# Swaps in a nanobody against gamma-glutamylcyclotransferase

The target is gamma-glutamylcyclotransferase from Planctomycetota, numbered sequentially like the binder: MKPLLAVYGLLRRGERLSGILRESRLLETTTLPGFDLYDLGDYPAAVPGTGGITVEVYELPGDSLLALLDEAEGVHEVPPLYRRERVGEWHLYLYARPLVGSPRIPSGDWLA

The binder is a nanobody, and its starting sequence is: EVQLVESGGGLVQAGGSLRLSCVASGITISGNLLAWYRQPPGNERDWVATIIGDSTFYADSVKGRFTVSRDNAKNTLYLQMNSLEPEDTATYYCWDKRYFIWGQGTLVTVSS

Here is the predicted structure of the unmutated complex.
């Protein structure tokens, strides 16, 4: 089964890291409830919460790409920059550091 | 303190080659997501190539002609550009995701 990844920030279409997903298949764009989105200036942070975030869901070609994305998202840093979680069948990168003074994005949509 | 400096740009005839360098100081680039972007005259900055560890990703317009690489011992990112076309004329920038910094850019002009 190919892994599914929900992306909400720099990996979204037209964003700075979207080229990493060029061989992945976009399945849908939708709102994922239970998360809040914050503006870190250069990139967003999603954390558990009461709102919703706009995600693009991609089917990745395999687990090797997911491992590369873990490196790119600082999953193995101490402390991690992001942690990768499962939400249903979807992988999702959640921000793992403190949100010191960062403003909330009320729409939950990095591109809006 | 933290700095990326591009070099190697210049004037080249169509079909020629150039190698760009991006030297990092104040940071170590090993393991980082590093990328090349280019800004054609009067246009927005476009993605060219990304390297994560030893894995590389390319825009369709440069695939097969450009090669991104990294020399961790010299703390340097490279872009080997072959079979250059006039459409490759742009200022080329390197970018480091971990520190969210850009270099100053190096101009490449490809004449017909």
């Amino acid at each position: 089964m190919k892994p599914l990844l929900a992306v909400y920030g720099l990996l979204r279409r037209g964003e700075r890291l979207s080229g990493i997903l060029r061989e992945s298949r976009l399945l849908e764009t939708t709102t994922l409830p239970g998360f809040d989105l914050y503006d870190l200036g250069d990139y967003p942070a999603a954390v558990p919460g009461t709102g919703g975030i706009t995600v693009e869901v991609y089917e990745l070609p395999g687990d090797s790409l997911l491992a590369l994305l873990d490196e790119a998202e600082g999953v193995h840093e101490v402390p991690p920059l992001y942690r990768r979680e499962r939400v249903g069948e979807w992988h999702l990168y959640l921000y793992a550091r403190p949100l010191v003074g960062s403003p909330r994005i009320p729409s939950g949509d990095w591109l809006a | 303190e933290v700095q990326l400096v591009e070099s190697g740009g210049g004037l080249v005839q169509a079909g020629g080659s150039l190698r760009l360098s991006c030297v990092a100081s104040g940071i170590t680039i090993s393991g980082n997501l590093l990328a090349w972007y280019r800004q054609p005259p009067g246009n927005e900055r476009d993605w060219v190539a990304t390297i994560i560890g030893d894995s590389t990703f390319y825009a369709d317009s440069v695939k097969g002609r450009f090669t991104v690489s990294r020399d961790n011992a010299k703390n340097t990112l490279y872009l080997q550009m072959n079979s250059l076309e006039p459409e490759d004329t742009a200022t080329y920038y390197c970018w480091d995701k971990r520190y969210f910094i850009w270099g100053q850019g190096t101009l490449v002009t490809v004449s017909s």

Every structure and every binding outcome described here is computed; none has been measured.

1. What does a negative charge do in the second binding loop, CDR2, when the swap is S to D at position 55? The mutant ranks lower than the starting design in the prediction. In the start, the binder's S55 is a small side chain resting against L68, a leucine on a target helix. The model does not place D55 with any confidence, so its new contacts cannot be read. A likely reason for the drop is that a charged group gains little beside a greasy leucine. S55 stays.

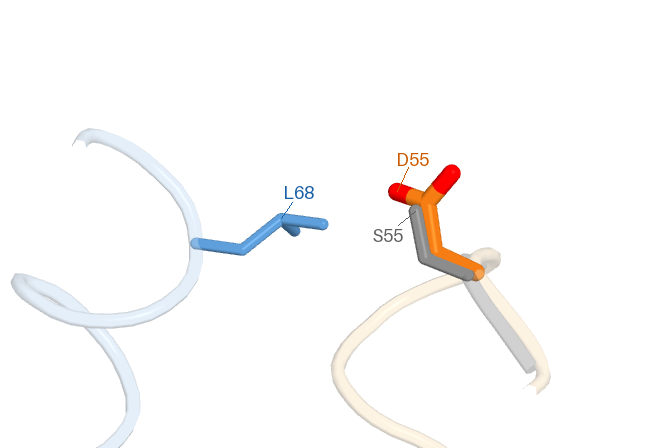
Close-up of the S to D swap at position 55, with the old side chain in gray, the new one in orange and the target's L68 in blue. Here and below, any dashes link polar atoms that lie close in one sampled model; only those that persist from model to model count as bonds in the text.

2. How much side chain does the third loop, CDR3, need at its far end, if the swap is F to V at position 100? This mutant is predicted to weaken binding. F100 sits among the target's L10, D42 and Y43, touching all three. V100 has no reliably modelled position, so what it touches remains unknown. Valine is much smaller than phenylalanine, and the loss of bulk probably matters. F100 stays, and the start is still the current lead.

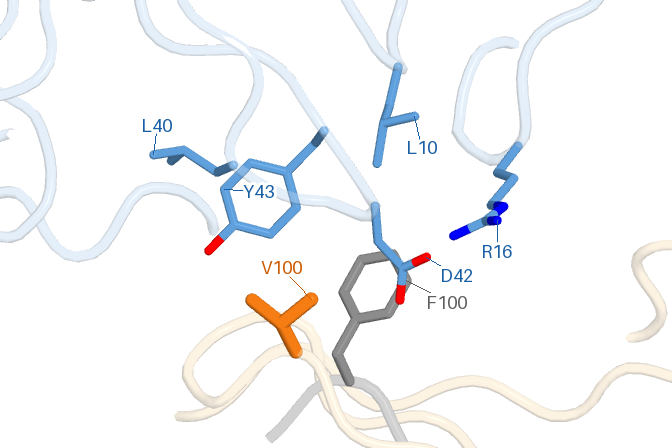
Close-up of the F to V swap at position 100, with the target's L10, R16, L40, D42 and Y43.

3. Can a residue with no side chain be worth replacing, as in G to S at position 53 in CDR2? The calculation favors this mutant over the start. G53 makes no steady contact with the target, while S53 just reaches L68 and E71, neighbors on the same target helix. The new contact is slight, so it offers only a tentative reason: a small polar group may find some use near a glutamate. S53 is carried forward in the new current lead.

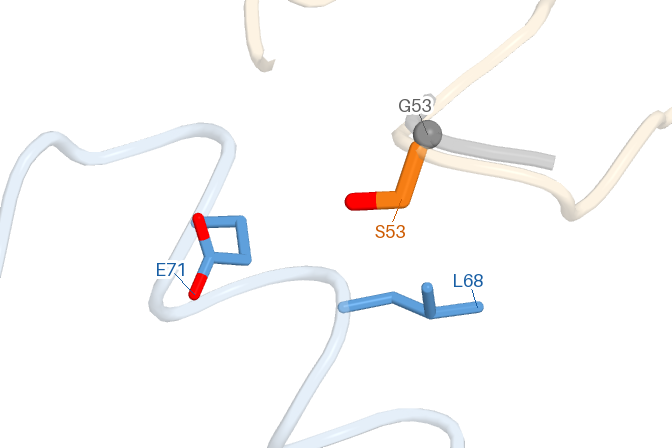
Close-up of the G to S swap at position 53, with the target's L68 and E71.

4. Does the shape of a greasy side chain matter when its size hardly changes, as in I to L at position 52 in CDR2? The mutant comes out behind the current lead in the prediction. I52 lies against the target's L68 and A72, and L52 touches the same two residues. The differences appear elsewhere: the binder's L33 loses A72, T50 loses I20, and K97 loses its salt bridge with E73. Leucine may simply fit less well here, disturbing its neighbors. I52 stays.

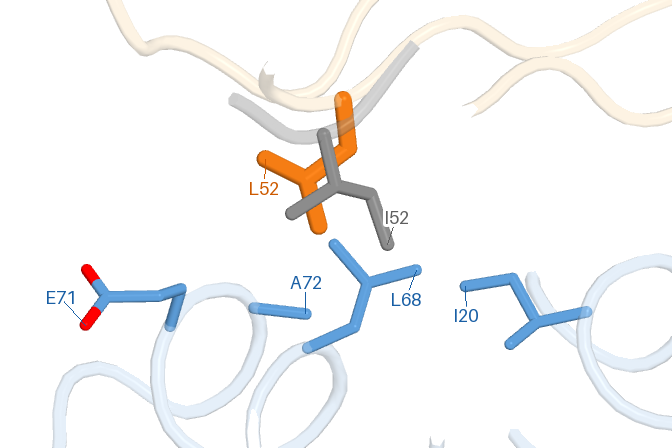
Close-up of the I to L swap at position 52, with the target's I20, L68, E71 and A72.

5. What does adding a hydroxyl to the ring do, when F becomes Y at position 100 in CDR3? Nothing much: the mutant is predicted to bind about as well as the current lead. In that lead, F100 lies against the target's R16, D42 and Y43. Y100 keeps R16 and D42, gains a hydrogen bond to R16, and loses Y43. One gain and one loss may roughly cancel, with the aromatic bulk preserved. The lead keeps F100.

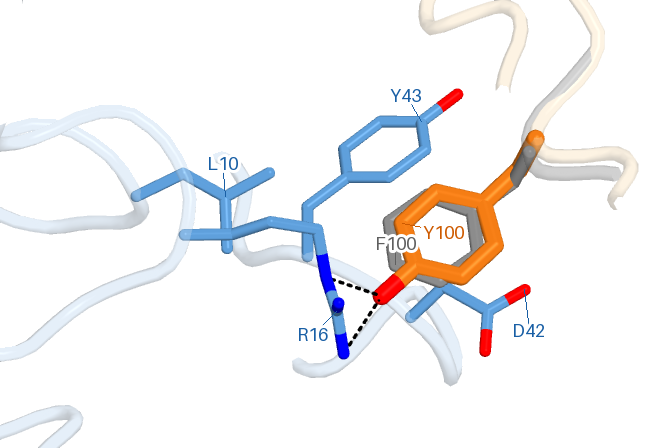
Close-up of the F to Y swap at position 100, with the target's L10, R16, D42 and Y43.

6. What if a large aromatic side chain at the edge of CDR2 is cut back, Y to V at position 58? The calculation sees no real difference between this mutant and the current lead. The binder's residue 58 holds the target's R22 through a hydrogen bond from its own backbone, and that bond is there with either side chain. Since the tyrosine ring makes no listed contact of its own, its removal plausibly costs little. Y58 stays in the lead.

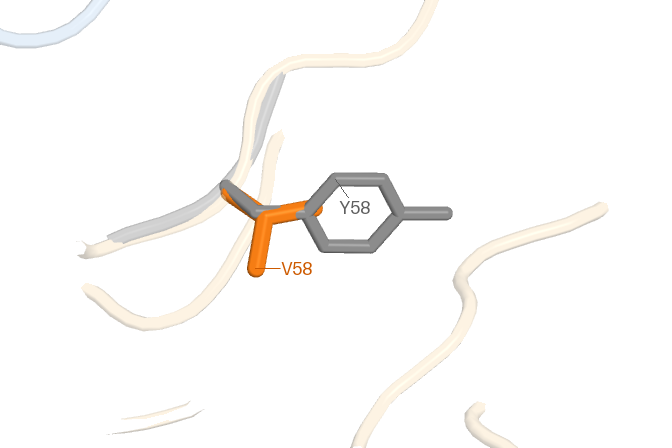
Close-up of the Y to V swap at position 58, where no target residue is close enough to be drawn.

7. And if position 100 in CDR3 gives up its side chain entirely, F to G? The mutant is disfavored by the calculation. Where F100 covers the target's R16, D42 and Y43, G100 only grazes D42. The binder's W95 picks up L10, but K97 loses its hydrogen bond to the backbone of A72. As with valine, too little side chain is left to fill the space, which is the probable reason for the loss. F100 stays.

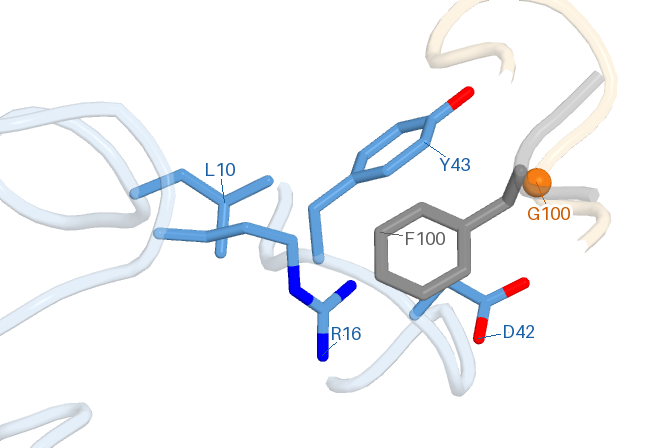
Close-up of the F to G swap at position 100, with the target's L10, R16, D42 and Y43.

8. How much rests on the tryptophan that opens CDR3, if the swap is W to T at position 95? A great deal, it seems: this mutant ranks far lower than the current lead in the prediction. W95 spreads over the target's R16 and L17, a charged residue with a long chain and a leucine. T95 is not placed confidently, so no replacement contact can be claimed. Threonine is far smaller and more polar, and likely cannot cover the same surface. W95 stays.

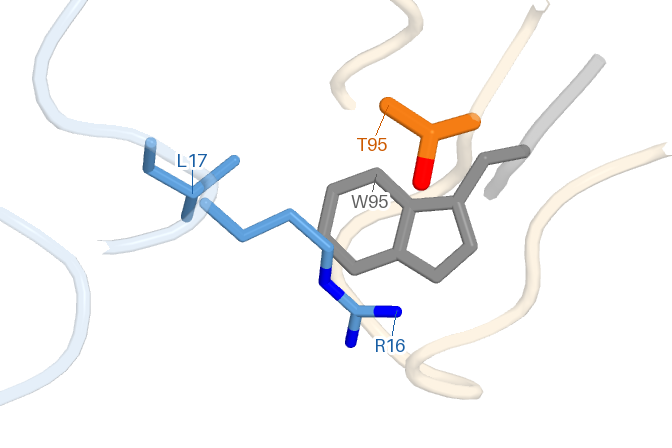
Close-up of the W to T swap at position 95, with the target's R16 and L17.

9. Can an aromatic ring stand in for a positive charge, R to Y at position 98 in CDR3? The prediction places the mutant behind the current lead. R98 forms a salt bridge with the target's E77, though it also sits near R97, a like charge. Y98 still touches E77, adds P79 and L81, and its side chain hydrogen-bonds to the backbone of P79. Yet the salt bridge is gone, and losing that charge pairing may outweigh the gains. Contacts shift elsewhere too, with T50 losing I20 and W47 losing G19. R98 stays.

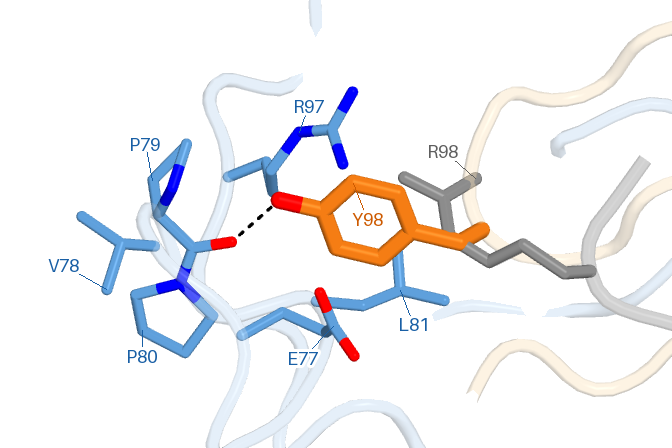
Close-up of the R to Y swap at position 98, with the target's E77, V78, P79, P80, L81 and R97.

10. If serine helps at position 53 in CDR2, what does a big aromatic do there, S to F? It leaves the predicted binding about where it was. S53 lightly touches the target's L68 and E71, while F53 lies firmly against E71 but no longer meets L68. Nearby, I52 also trades L68 for E71, and T50 loses I20. More contact with a glutamate, paid for with less contact to greasy residues, may come to a draw. The current lead keeps S53.

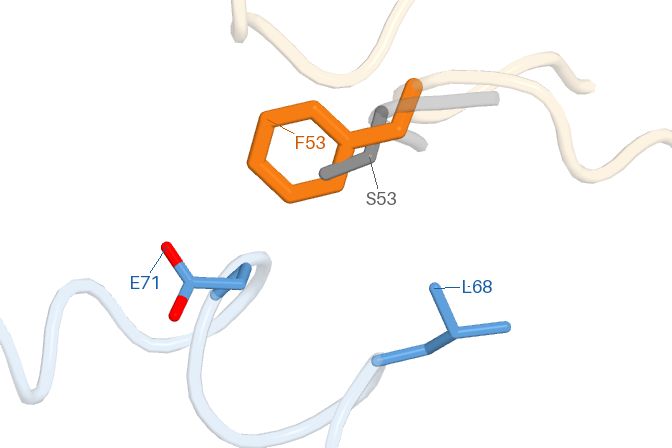
Close-up of the S to F swap at position 53, with the target's L68 and E71.

11. Must the side chain at position 100 in CDR3 be a ring at all, or will a long flexible one serve, F to M? The mutant comes out level with the current lead in the prediction. M100 keeps the target's D42 and Y43, and exchanges R16 for L40. Methionine is both sizeable and greasy, so it can plausibly fill much of the space that phenylalanine does. F100 stays, since nothing is gained.

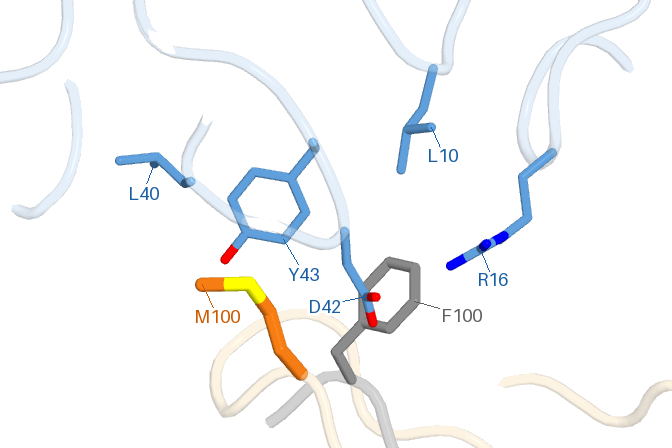
Close-up of the F to M swap at position 100, with the target's L10, R16, L40, D42 and Y43.

12. What if the side chain at that same position 100 is polar and shorter, F to N? Binding is predicted to weaken greatly. Oddly, N100 still touches the target's D42 and Y43, losing only R16, and the binder's W95 gains L10. These contacts alone do not explain so large a drop. Asparagine is smaller and more polar than phenylalanine, which probably suits this spot poorly. F100 stays in the current lead.

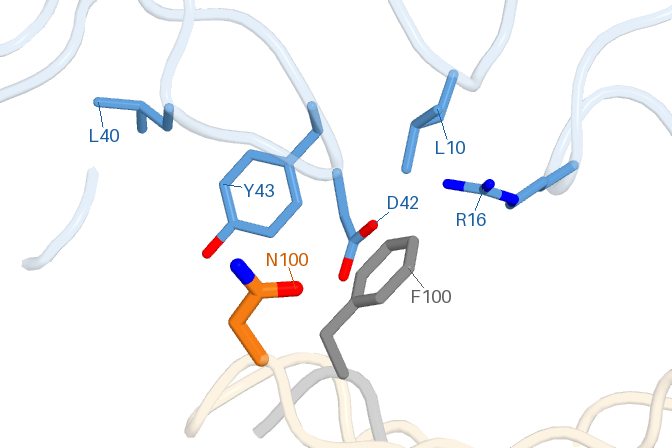
Close-up of the F to N swap at position 100, with the target's L10, R16, L40, D42 and Y43.

13. Would a greasier side chain of nearly the same size do better at position 50, where CDR2 begins, T to V? It ranks lower than the current lead in the calculation. T50 rests against I20, an isoleucine on a target helix, and V50 does the same. On paper, valine should suit such a neighbor, so the contacts give no reason for the result. T50 stays.

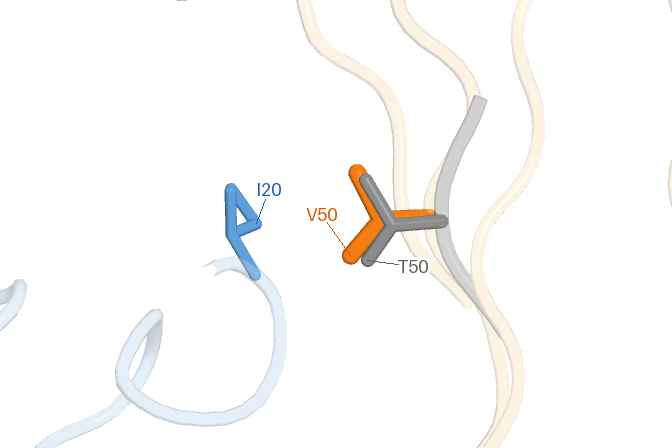
Close-up of the T to V swap at position 50, with the target's I20.

14. What happens at position 55 in CDR2 when the side chain is taken away, S to G? The mutant is predicted to strengthen binding. G55 only skims the target's L68, where S55 makes fuller contact, so the gain does not come from more contact at this position. Elsewhere, the binder's K63 forms a salt bridge with the target's E23, which may help. Removing a polar group beside a leucine may help as well. G55 joins S53 in the new current lead.

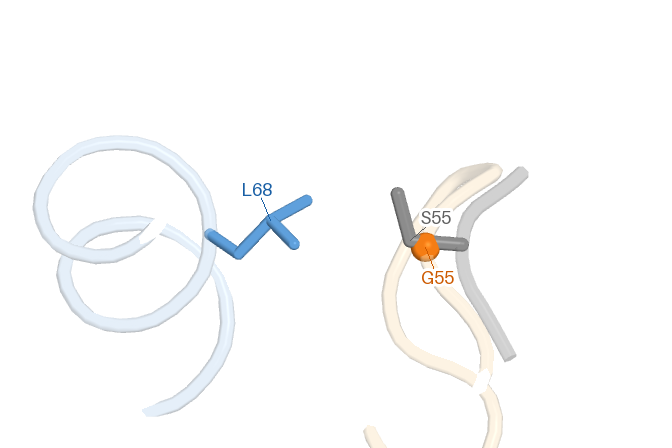
Close-up of the S to G swap at position 55, with the target's L68.

15. With G55 in place, does I to L at position 52 in CDR2 fare any differently? Once more, the mutant falls behind the current lead in the prediction. L52 keeps the target's A72 but takes E71 in place of L68. S53 gains hydrogen bonds to E71 from both its backbone and its side chain, F100 reaches L10, and R98 moves away from the like charge of R97. Against all that, T50 loses I20. A less suitable shape at position 52 remains the likeliest reading, and I52 stays.

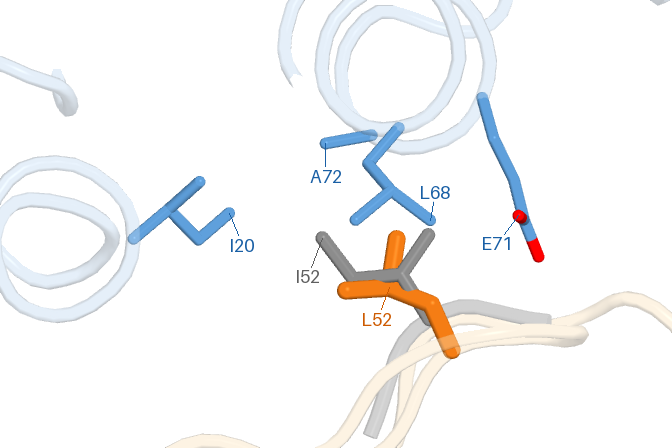
Close-up of the I to L swap at position 52, with the target's I20, L68, E71 and A72.

16. What does the negative charge at position 54 in CDR2 contribute, if D becomes S? The swap is disfavored by the calculation. D54 does little visible work, just brushing the target's L68. S54 makes hydrogen bonds to E71 from both backbone and side chain, and S53 gains the same pair. Meanwhile, T50 loses I20, and I52 trades A72 for E71. Those lost greasy contacts may cost more than the new polar ones return, though the modelled contacts leave this uncertain. D54 stays.

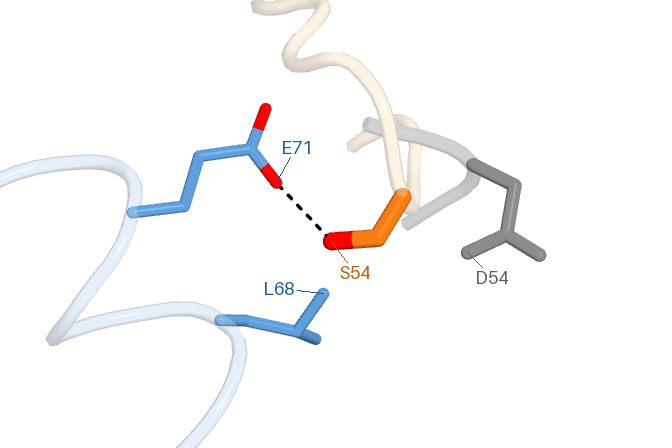
Close-up of the D to S swap at position 54, with the target's L68 and E71.

17. At position 53 in CDR2, what does a mid-sized greasy side chain do, S to L? The mutant comes out ahead of the current lead in the prediction. S53 only grazes the target's L68, whereas L53 lies against both L68 and E71. Leucine against leucine is a natural greasy match, and that is the probable source of the gain. L53 replaces S53 and is carried forward alongside G55.

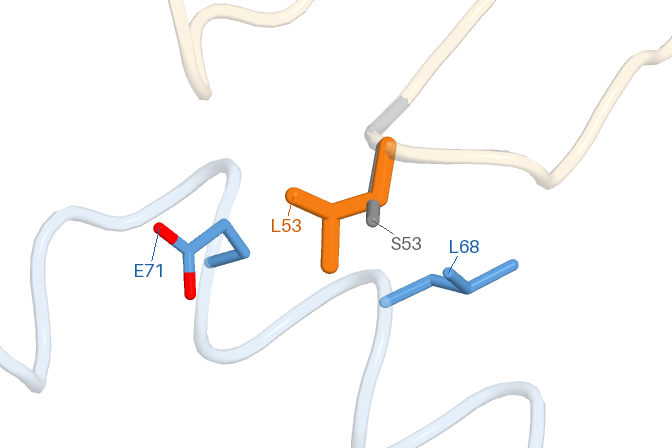
Close-up of the S to L swap at position 53, with the target's L68 and E71.

18. Is a shorter greasy side chain enough at position 53, L to V? The mutant is predicted to bind less well than the current lead. V53 still touches the target's E71 but no longer meets L68. Valine is shorter than leucine, so its reach toward L68 is likely what falls short. L53 stays.

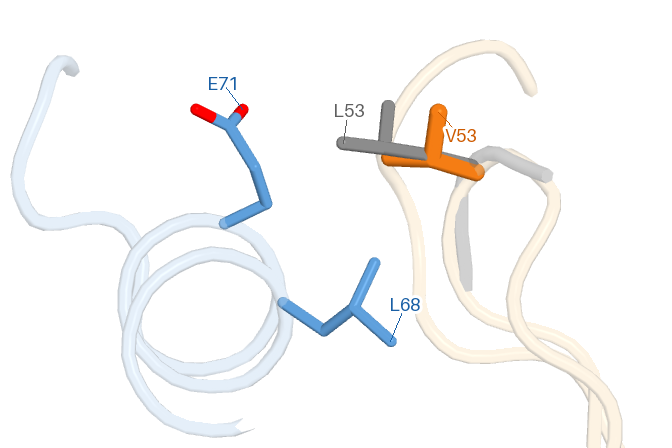
Close-up of the L to V swap at position 53, with the target's L68 and E71.

The best design overall therefore carries two changes from the start, L53 in place of G53 and G55 in place of S55, and it ranks far higher than the start in the prediction. Its sequence is: EVQLVESGGGLVQAGGSLRLSCVASGITISGNLLAWYRQPPGNERDWVATIILDGTFYADSVKGRFTVSRDNAKNTLYLQMNSLEPEDTATYYCWDKRYFIWGQGTLVTVSS

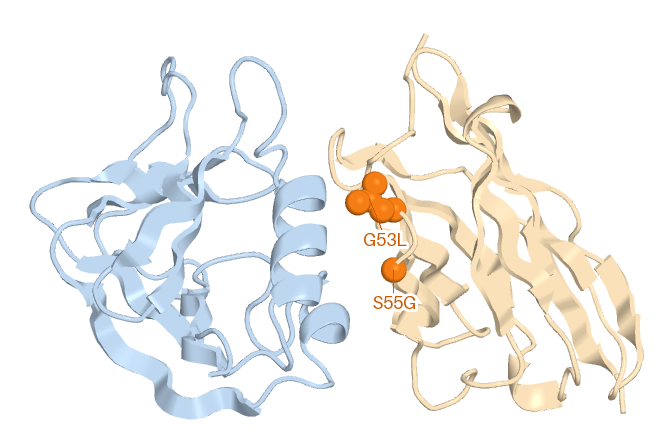
The whole final complex, with the target in pale blue, the binder in pale orange and the side chains that differ from the start as orange spheres.

What does this target want from a binder, then? The predictions favor a broad, greasy surface with charges at chosen points. In CDR3, position 95 calls for a large aromatic over R16 and L17, judging by the one swap tried. Position 100 wants bulk: F, Y and M come out about equal, while V, G and especially N fall behind. Position 98 favors an arginine that can pair with E77.

In CDR2, position 53 does best with a leucine that reaches L68 as well as E71. Position 52 prefers isoleucine to leucine, and position 50 prefers threonine to valine, though the contacts do not say why. Position 55 favors glycine over serine and serine over aspartate, so a charge beside L68 is best avoided. D54 is better kept than changed to serine, for reasons that remain unclear, and position 58 tolerates the loss of its ring.

Other modelled contacts, such as D60 with R22, K97 with E73, and Y37 and W102 with R16, look useful but are never tested by a swap. One caution runs through the set: new hydrogen bonds to E71 or P79 do not by themselves bring a better prediction, so greasy contacts and salt bridges already in place deserve protection first.